# Antibody Fv design against N-acetylglutamate synthase

Target, N-acetylglutamate synthase: MRIDYDGRQFRKLESTDGVVAVYHQRDDLVWADFAGGPVRRGSVAGTCSEDGTLRLAYTMVLTGGEVIAGHSTNTPEEGADGELLLREEWERYGPHAESGTSYLSEVTERQKQEAVR

Starting Fv, numbered sequentially along each chain: VH: QVQLVQSGAEVKKPGASVKVSCKASGYNSAIYPMHWVRQAPGQGLEWMGYILPIENKTKYNEKFKGKATMTSDTSASTAYMELSSLRSDDTAVYYCARLNMLTRSILYWGQGTTVTVSS VL: DIVMTQSPSTLSASVGDRVTITCKASQSVSSDLAWYQQKPGKAPKLLISDADLLLSGVPSRFSGSGSGTEFTLTISSLQPDDFATYFCQQYYSSSLTFGQGTKLEIK

This is the structural model for those sequences.
């Protein structure tokens, strides 16, 4: 499934007012910035493969002051309602290393307009 | 075809607890939040919170913290909502519900479970 | 929490009437507003999402409008099947809230 991520926005599937990541892409290079909810500032950079899979390194600063670094593999999937999902398999570096799976859903065109403004 | 099927009506005495179930079918319920909504007799609808099974994440309306506990069993595609220390004003119909992710409005409702608390 | 206030609380009308139900939010909810119909003993049924997007299968006599803090649900020519209670609901916040409801009764 080939996907152009440039200008597309994603948020945690359970969130309506949380972190929104705005993706940018040039060729196979992908990057994004995000903030909201427990995240004061976050950034990702990585590559997009031919099937739309993203391999990302991320950093973020949490509202409690924690500094997090990690990586993720984000696999595009079609959701139950026909939405674009990214299945995010992530791992944090460091002495409190954790890993897990979470899902992001694409923000609709209407939601994007209002979030930007 | 998405379906949410809830457990049957319950009659309880004050001080007891009750656990309502909601079995989901027609989609992968483990990755989507399951919402719970209360409606007291003759009253409006009141959002209670949600559970997101894959992350074992819950969010509660502040009014129901300490009263409601939401859990899930992903192998059974079933969400649960337990009410503790029941009082007569907990008498209501309780719905499970799922949002449509394209609109984020509630499209799928369970049939409702009536919980009656009487002395 | 974002408070949703509906008016009127009860509305009496006849078949064929044009009716309008108003929903006011305590702060802007943008266009993240839904309208539900509920009949006695049944779960609510979604009619409109995004303030004005009519759900497939809902009769075209239903329409919604508004943005920000004020919203309306209009039924252009009331039918017998439309006597029910109607709720607005915001989903701008992840803490969802509903209006108190409007009971639409036969005159």
């Amino acid at each position: 499934m080939r996907i152009d991520y440039d200008g597309r926005q994603f948020r945690k599937l359970e969130s309506t007012d949380g972190v929104v990541a705005v993706y940018h892409q040039r060729d196979d290079l992908v990057w994004a910035d995000f903030a909201g909810g427990p995240v004061r500032r976050g950034s990702v950079a990585g590559t997009c493969s031919e099937d739309g899979t993203l391999r990302l390194a991320y950093t973020m600063v949490l509202t409690g002051g924690e500094v997090i670094a990690g990586h993720s593999t984000n696999t595009p999937e079609e959701g139950a309602d026909g939405e674009l999902l990214l299945r995010e398999e992530w791992e944090r570096y460091g002495p409190h290393a954790e890993s897990g799976t979470s899902y992001l859903s694409e923000v609709t065109e209407r939601q994007k307009q209002e979030a930007v403004r | 075809q998405v379906q949410l099927v809830q457990s049957g009506a319950e009659v309880k005495k004050p001080g007891a607890s009750v656990k309502v179930s909601c079995k989901a079918s027609g989609y992968n319920s483990a990755i989507y939040p399951m919402h719970w909504v209360r409606q007291a007799p003759g009253q409006g609808l009141e959002w209670m919170g949600y559970i997101l099974p894959i992350e074992n994440k819950t969010k509660y309306n502040e009014k129901f913290k300490g009263k409601a506990t939401m859990t899930s069993d992903t192998s059974a595609s079933t969400a649960y909502m337990e009410l503790s220390s029941l009082r007569s004003d907990d008498t209501a119909v309780y719905y499970c519900a799922r949002l449509n992710m394209l609109t984020r409005s509630i499209l799928y409702w369970g049939q409702g479970t009536t919980v009656t608390v009487s002395s | 929490d974002i408070v949703m206030t509906q008016s009127p609380s009860t509305l009496s009308a006849s078949v064929g009437d044009r009716v309008t139900i108003t929903c006011k939010a305590s702060q802007s909810v943008s266009s993240d507003l839904a309208w539900y119909q509920q009949k006695p003993g049944k779960a609510p049924k979604l009619l409109i999402s995004d303030a004005d997007l009519l759900l497939s299968g809902v009769p075209s006599r239903f329409s919604g409008s508004g943005s920000g803090t004020e919203f309306t649900l209009t039924i252009s020519s009331l039918q017998p099947d439309d006597f029910a209670t109607y709720f607005c609901q915001q989903y701008y916040s992840s803490s969802l809230t509903f209006g108190q409801g409007t009971k639409l009764e036969i005159k």

All structures and binding effects were computed, not measured.

## Heavy-chain CDR3 and light-chain CDR1

The first step, heavy-chain R104Y, replaced an arginine that lay against target Thr16 and near the like charge of Arg11. The variant was predicted to be on par with the starting design, which remained the parent sequence. Tyrosine contacted target Arg11, Thr16 and Gln111, but removing the apparent repulsion brought no clear gain in this background.

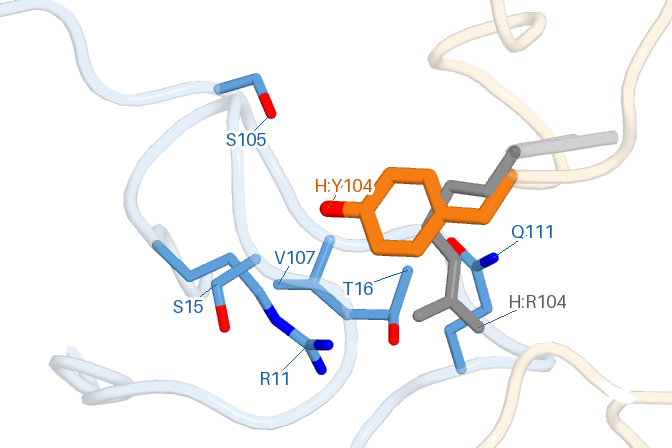
Heavy-chain R104Y near target Arg11, Thr16 and Gln111, with the old side chain gray, the new one orange and target residues blue. Dashes in these pictures mark polar contacts in a single prediction; some don't hold up in repeat predictions, and the text doesn't count them.

Heavy-chain M101G removed a side chain that touched target Leu13 and Glu83. Predicted binding was enhanced, and the edit entered the parent sequence. Glycine kept the backbone hydrogen bond to target Asp81 and added nothing, so the contacts did not explain the gain. It may have eased crowding or loop strain.

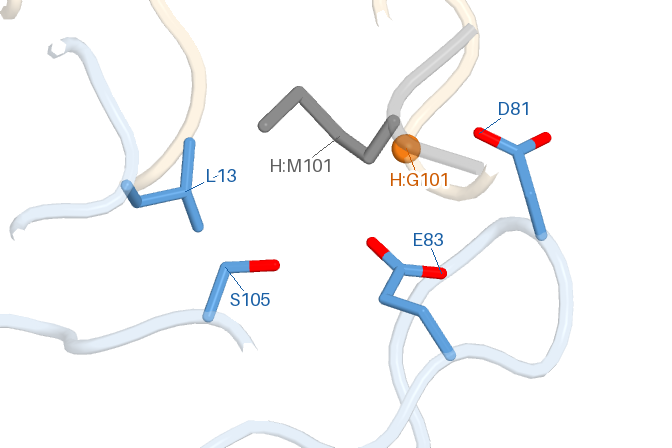
Heavy-chain M101G near target Leu13, Asp81 and Glu83.

R104Y/D32Y changed heavy-chain Arg104, then against target Arg11 and Thr16, and light-chain Asp32, which had no steady partner. The pair was expected to leave the antibody better able to bind, and both edits were kept. Tyr104 lay against target Arg11, Leu13 and Thr16 and hydrogen-bonded to the Leu13 backbone. Light-chain Tyr32 bonded to the target Gln111 backbone, and light-chain Asp50 gained a salt bridge to target Arg110. Aromatic rings may have suited this surface better than charges, though this step could not apportion credit.

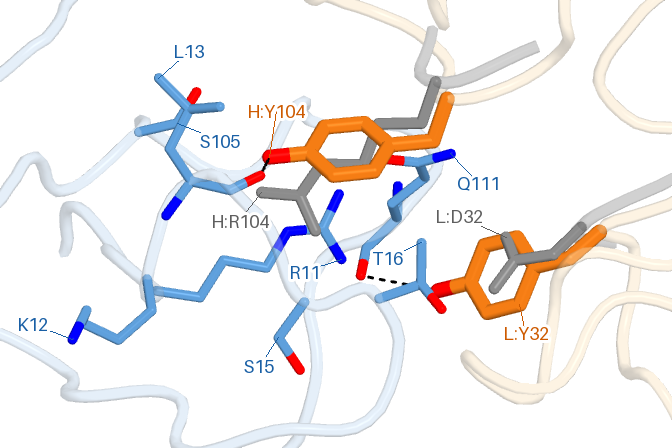
Heavy-chain R104Y and light-chain D32Y near target Arg11, Leu13, Thr16 and Gln111.

## Heavy-chain CDR2 and light-chain CDR3

K57E/Y92K changed heavy-chain Lys57, salt-bridged to target Glu14, and light-chain Tyr92, which grazed target Thr16 and Asp17. Predicted affinity stayed about the same, and the pair was not kept. Glu57 paired with target Lys12 instead, and Lys92 made a backbone hydrogen bond to target Thr16. Target Glu14 traded heavy-chain Tyr50 and Leu52 for partners including heavy-chain His35, so gains and losses may have cancelled.

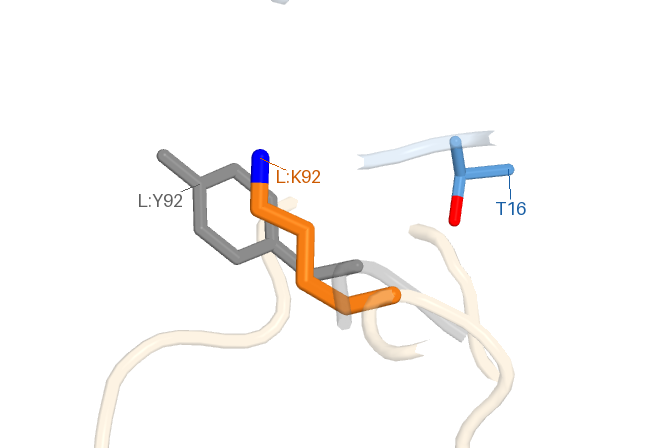
Light-chain Y92K beside target Thr16.

Heavy-chain E55L replaced a glutamate that formed a salt bridge with target Lys12 while sitting near the like charge of Glu14. The variant was predicted to be a far poorer binder than the parent sequence and was dropped. The antibody adopted a different pose, with leucine against target Thr101, Ser102 and Tyr103. The salt bridge probably mattered more than the nearby repulsion.

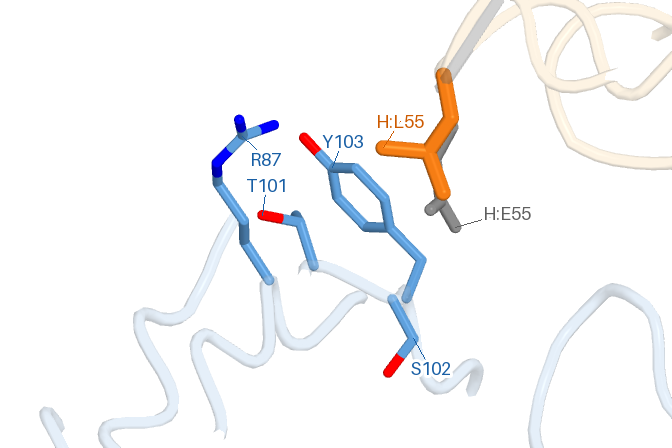
Heavy-chain E55L near target Thr101, Ser102 and Tyr103, with the old binder laid onto the new pose.

Light-chain Y92K was then made alone, replacing the tyrosine that skimmed target Thr16 and Asp17. Modelled binding improved, and the edit was carried forward. Lys92 hydrogen-bonded to target Thr16 through its backbone, so no charge pair explained the gain. Hydrogen bonds also shifted elsewhere: heavy-chain Gly101 reached target Ser105, heavy-chain Tyr104 switched to the target Lys12 backbone, and light-chain Tyr32 switched to target Arg11. The loops may have settled more favorably, and K57E had probably masked the benefit earlier.

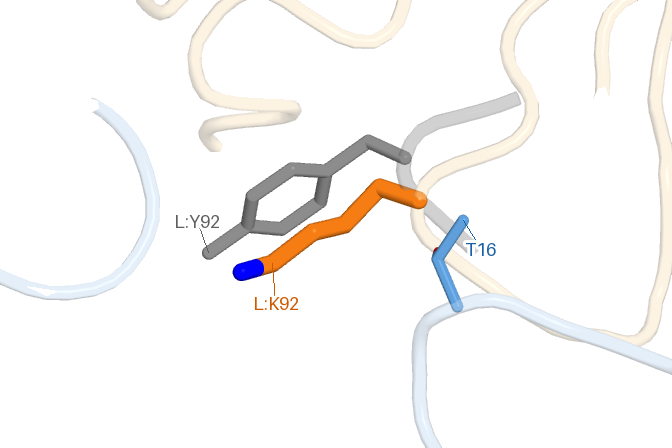
Light-chain Y92K with target Thr16.

Heavy-chain E55L was repeated on the updated parent sequence, where Glu55 paired with target Lys12 and touched Ser102. The variant was again predicted to be far less able to bind and was discarded. The pose changed once more, placing leucine on target Thr101, Ser102 and Tyr103, which reinforced the inference that the salt bridge helped orient the antibody.

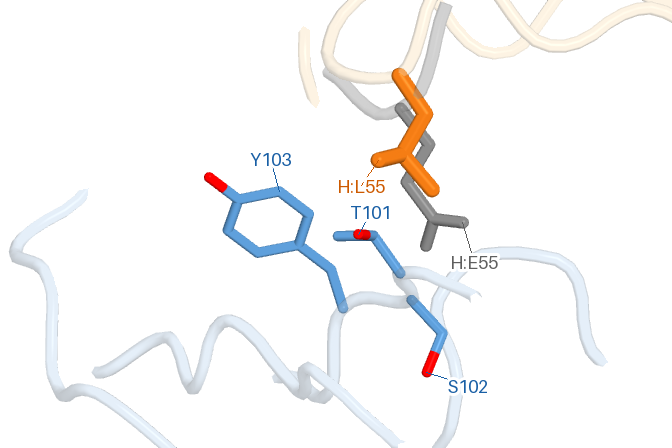
Heavy-chain E55L beside target Thr101, Ser102 and Tyr103, with the old binder overlaid on the new pose.

## The surface around target Arg11 and Gln111

Heavy-chain Y104R reverted a tyrosine that contacted target Arg11, Leu13, Ser15 and Thr16 and bonded to the Lys12 backbone. Predicted affinity went down, so tyrosine stayed. Arginine touched only target Arg11 and Thr16 and brought like charges together again. Tyr104 therefore appeared to contribute here, although the neutral first step suggested that its value depended on the other retained edits.

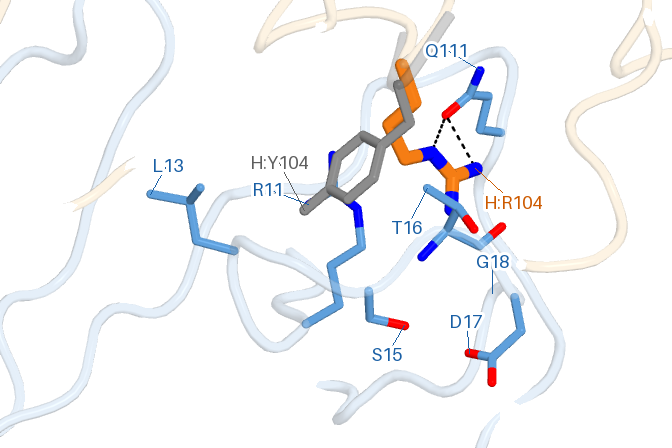
Heavy-chain Y104R near target Arg11, Leu13, Ser15 and Thr16.

Heavy-chain T103D changed a residue whose backbone hydrogen-bonded to target Gln111. The variant was predicted to bind about as well as the parent sequence and was not adopted. Aspartate kept that bond and formed no salt bridge with target Arg11, so its charge apparently added little.

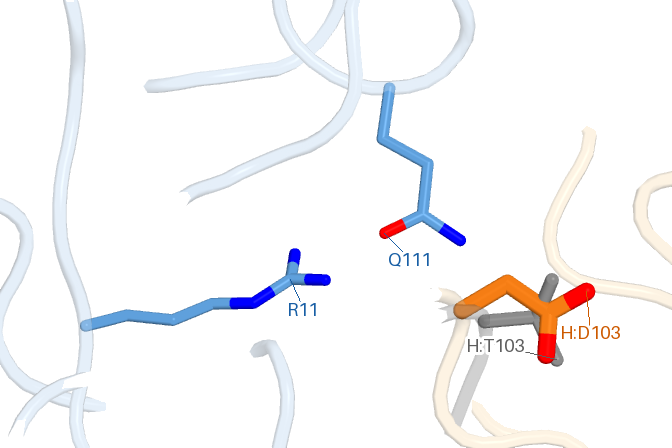
Heavy-chain T103D near target Arg11 and Gln111.

Light-chain Y32L replaced a tyrosine that hydrogen-bonded to target Arg11 and rested on Thr16 and Gln111. Computed binding was preserved, and the parent sequence kept tyrosine. Leucine lost the hydrogen bond but retained both packing partners, suggesting that the hydroxyl and ring were dispensable.

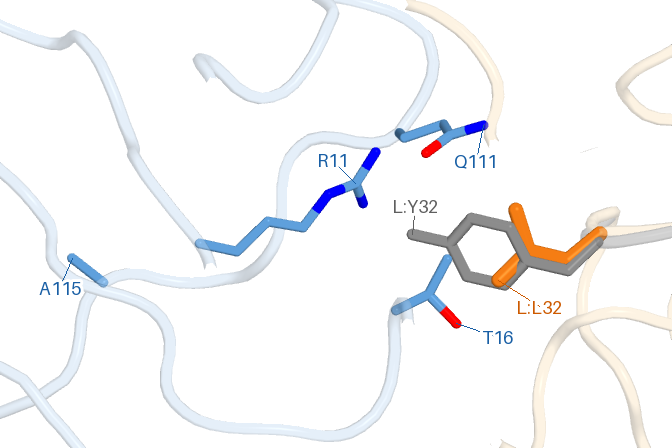
Light-chain Y32L near target Arg11, Thr16 and Gln111.

## Loops facing target Glu14, Asp81 and the helix

Heavy-chain K57Y/N100K replaced the lysine paired with target Glu14 and an asparagine that only brushed target Asp81. The variant was expected to be far less able to bind and was dropped. It could not be placed reliably on the target, so no new contacts could be assigned. Losing the salt bridge may have contributed, but neither edit was isolated.

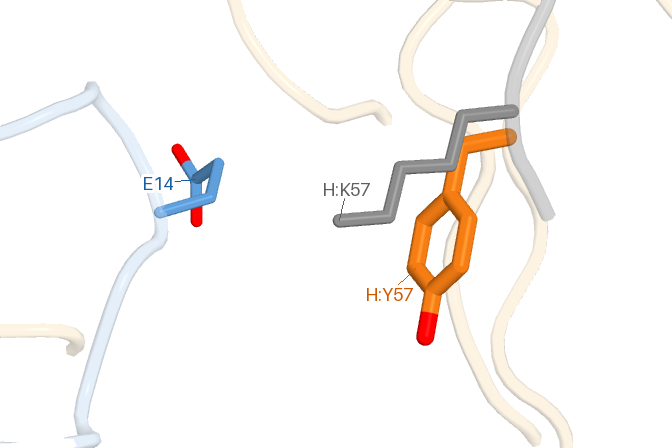
Heavy-chain K57Y with target Glu14.

Heavy-chain T103I replaced the threonine whose backbone bonded to target Gln111. Predicted affinity fell, and threonine stayed. Isoleucine leaned on target Lys112 and lost the Gln111 bond. Since aspartate had preserved both that bond and predicted binding, the bulkier hydrophobic side chain may have pulled the loop out of position.

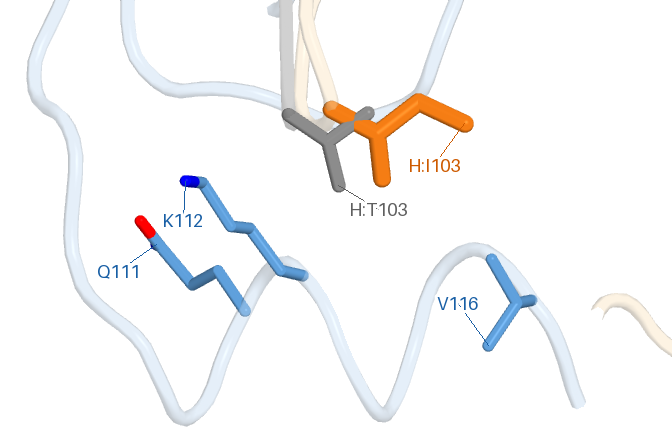
Heavy-chain T103I near target Gln111, Lys112 and Val116.

L102R/D50Q changed heavy-chain Leu102, which touched target Glu83 and Thr108, and light-chain Asp50, salt-bridged to target Arg110 and hydrogen-bonded to Gln111. Modelled binding was diminished, and neither edit was kept. Arg102 reached target Asp81 and Glu83 without forming a salt bridge, while Gln50 still touched target Arg110 but lost the charge pairing and the Gln111 contacts. Either edit could have caused the decline.

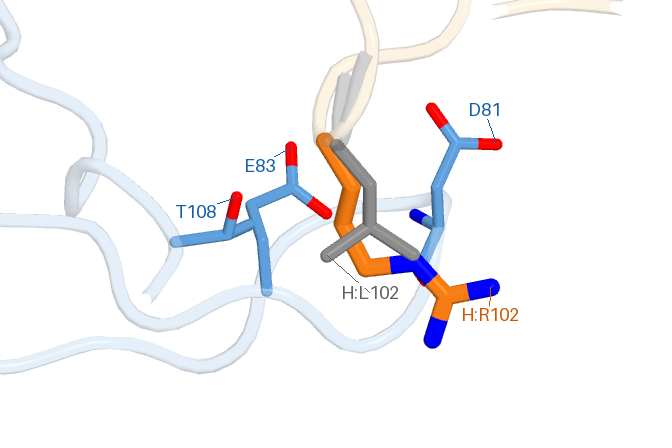
Heavy-chain L102R near target Asp81, Glu83 and Thr108.

R98Y/S93R changed heavy-chain Arg98, salt-bridged to target Asp81, and light-chain Ser93, which scarcely reached target Asp17. The variant was predicted to be a far poorer binder and was set aside. Tyr98 touched and hydrogen-bonded to target Asp81, while Arg93 stayed marginal beside target Thr16 and Asp17. The lost salt bridge was a plausible cause, though the edits were not tested separately.

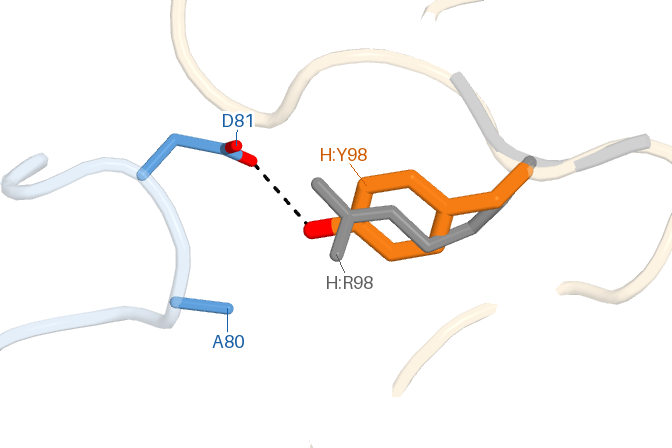
Heavy-chain R98Y near target Ala80 and Asp81.

## Light-chain CDR3 at target Asp17

Light-chain S94N replaced a serine that hydrogen-bonded to target Asp17 through both backbone and side chain. Predicted binding weakened, and serine stayed. Asparagine bonded to target Ser15, Thr16 and Asp17, but the heavy chain lost contacts with target Leu13, Ser105 and Thr108. The larger side chain may have gained local bonds at the expense of the wider fit.

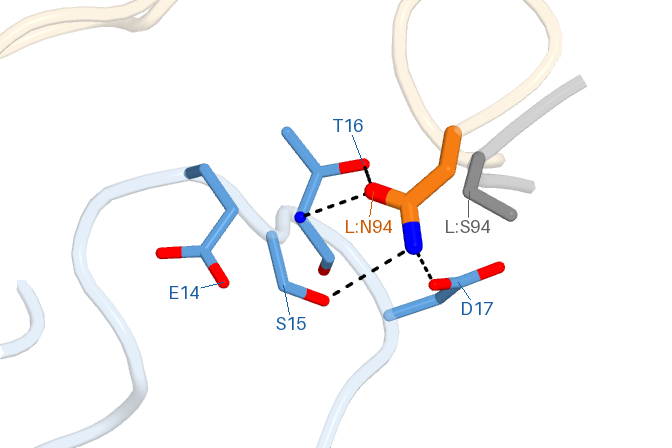
Light-chain S94N near target Ser15, Thr16 and Asp17.

## The whole interface

The best design carried heavy-chain M101G/R104Y and light-chain D32Y/Y92K. It was predicted to bind far better than the starting design, with a confidently modelled interface.

Final Fv: VH: QVQLVQSGAEVKKPGASVKVSCKASGYNSAIYPMHWVRQAPGQGLEWMGYILPIENKTKYNEKFKGKATMTSDTSASTAYMELSSLRSDDTAVYYCARLNGLTYSILYWGQGTTVTVSS VL: DIVMTQSPSTLSASVGDRVTITCKASQSVSSYLAWYQQKPGKAPKLLISDADLLLSGVPSRFSGSGSGTEFTLTISSLQPDDFATYFCQQYKSSSLTFGQGTKLEIK

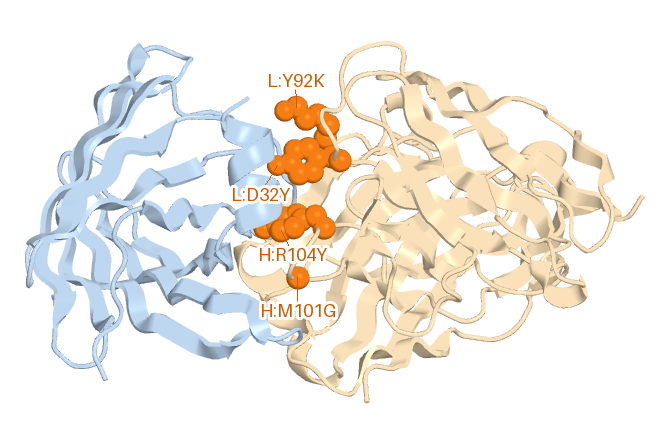
The final complex, with the target pale blue, the binder pale orange and side chains that differ from the start as orange spheres.

The predictions favored keeping complementary charges, most clearly heavy-chain Glu55 against target Lys12. Paired edits gave less direct support to heavy-chain Lys57, heavy-chain Arg98 and light-chain Asp50, facing target Glu14, Asp81 and Arg110 respectively.

In the heavy chain, they favored glycine at 101, a small polar residue at 103 and, alongside the other retained edits, tyrosine at 104. In the light chain, they favored lysine at 92 and serine at 94 along target Thr16 and Asp17, and accepted either tyrosine or leucine at 32. They disfavored variants that traded salt bridges for neutral side chains, put isoleucine at heavy-chain 103, or enlarged light-chain Ser94 to asparagine, even when new contacts appeared.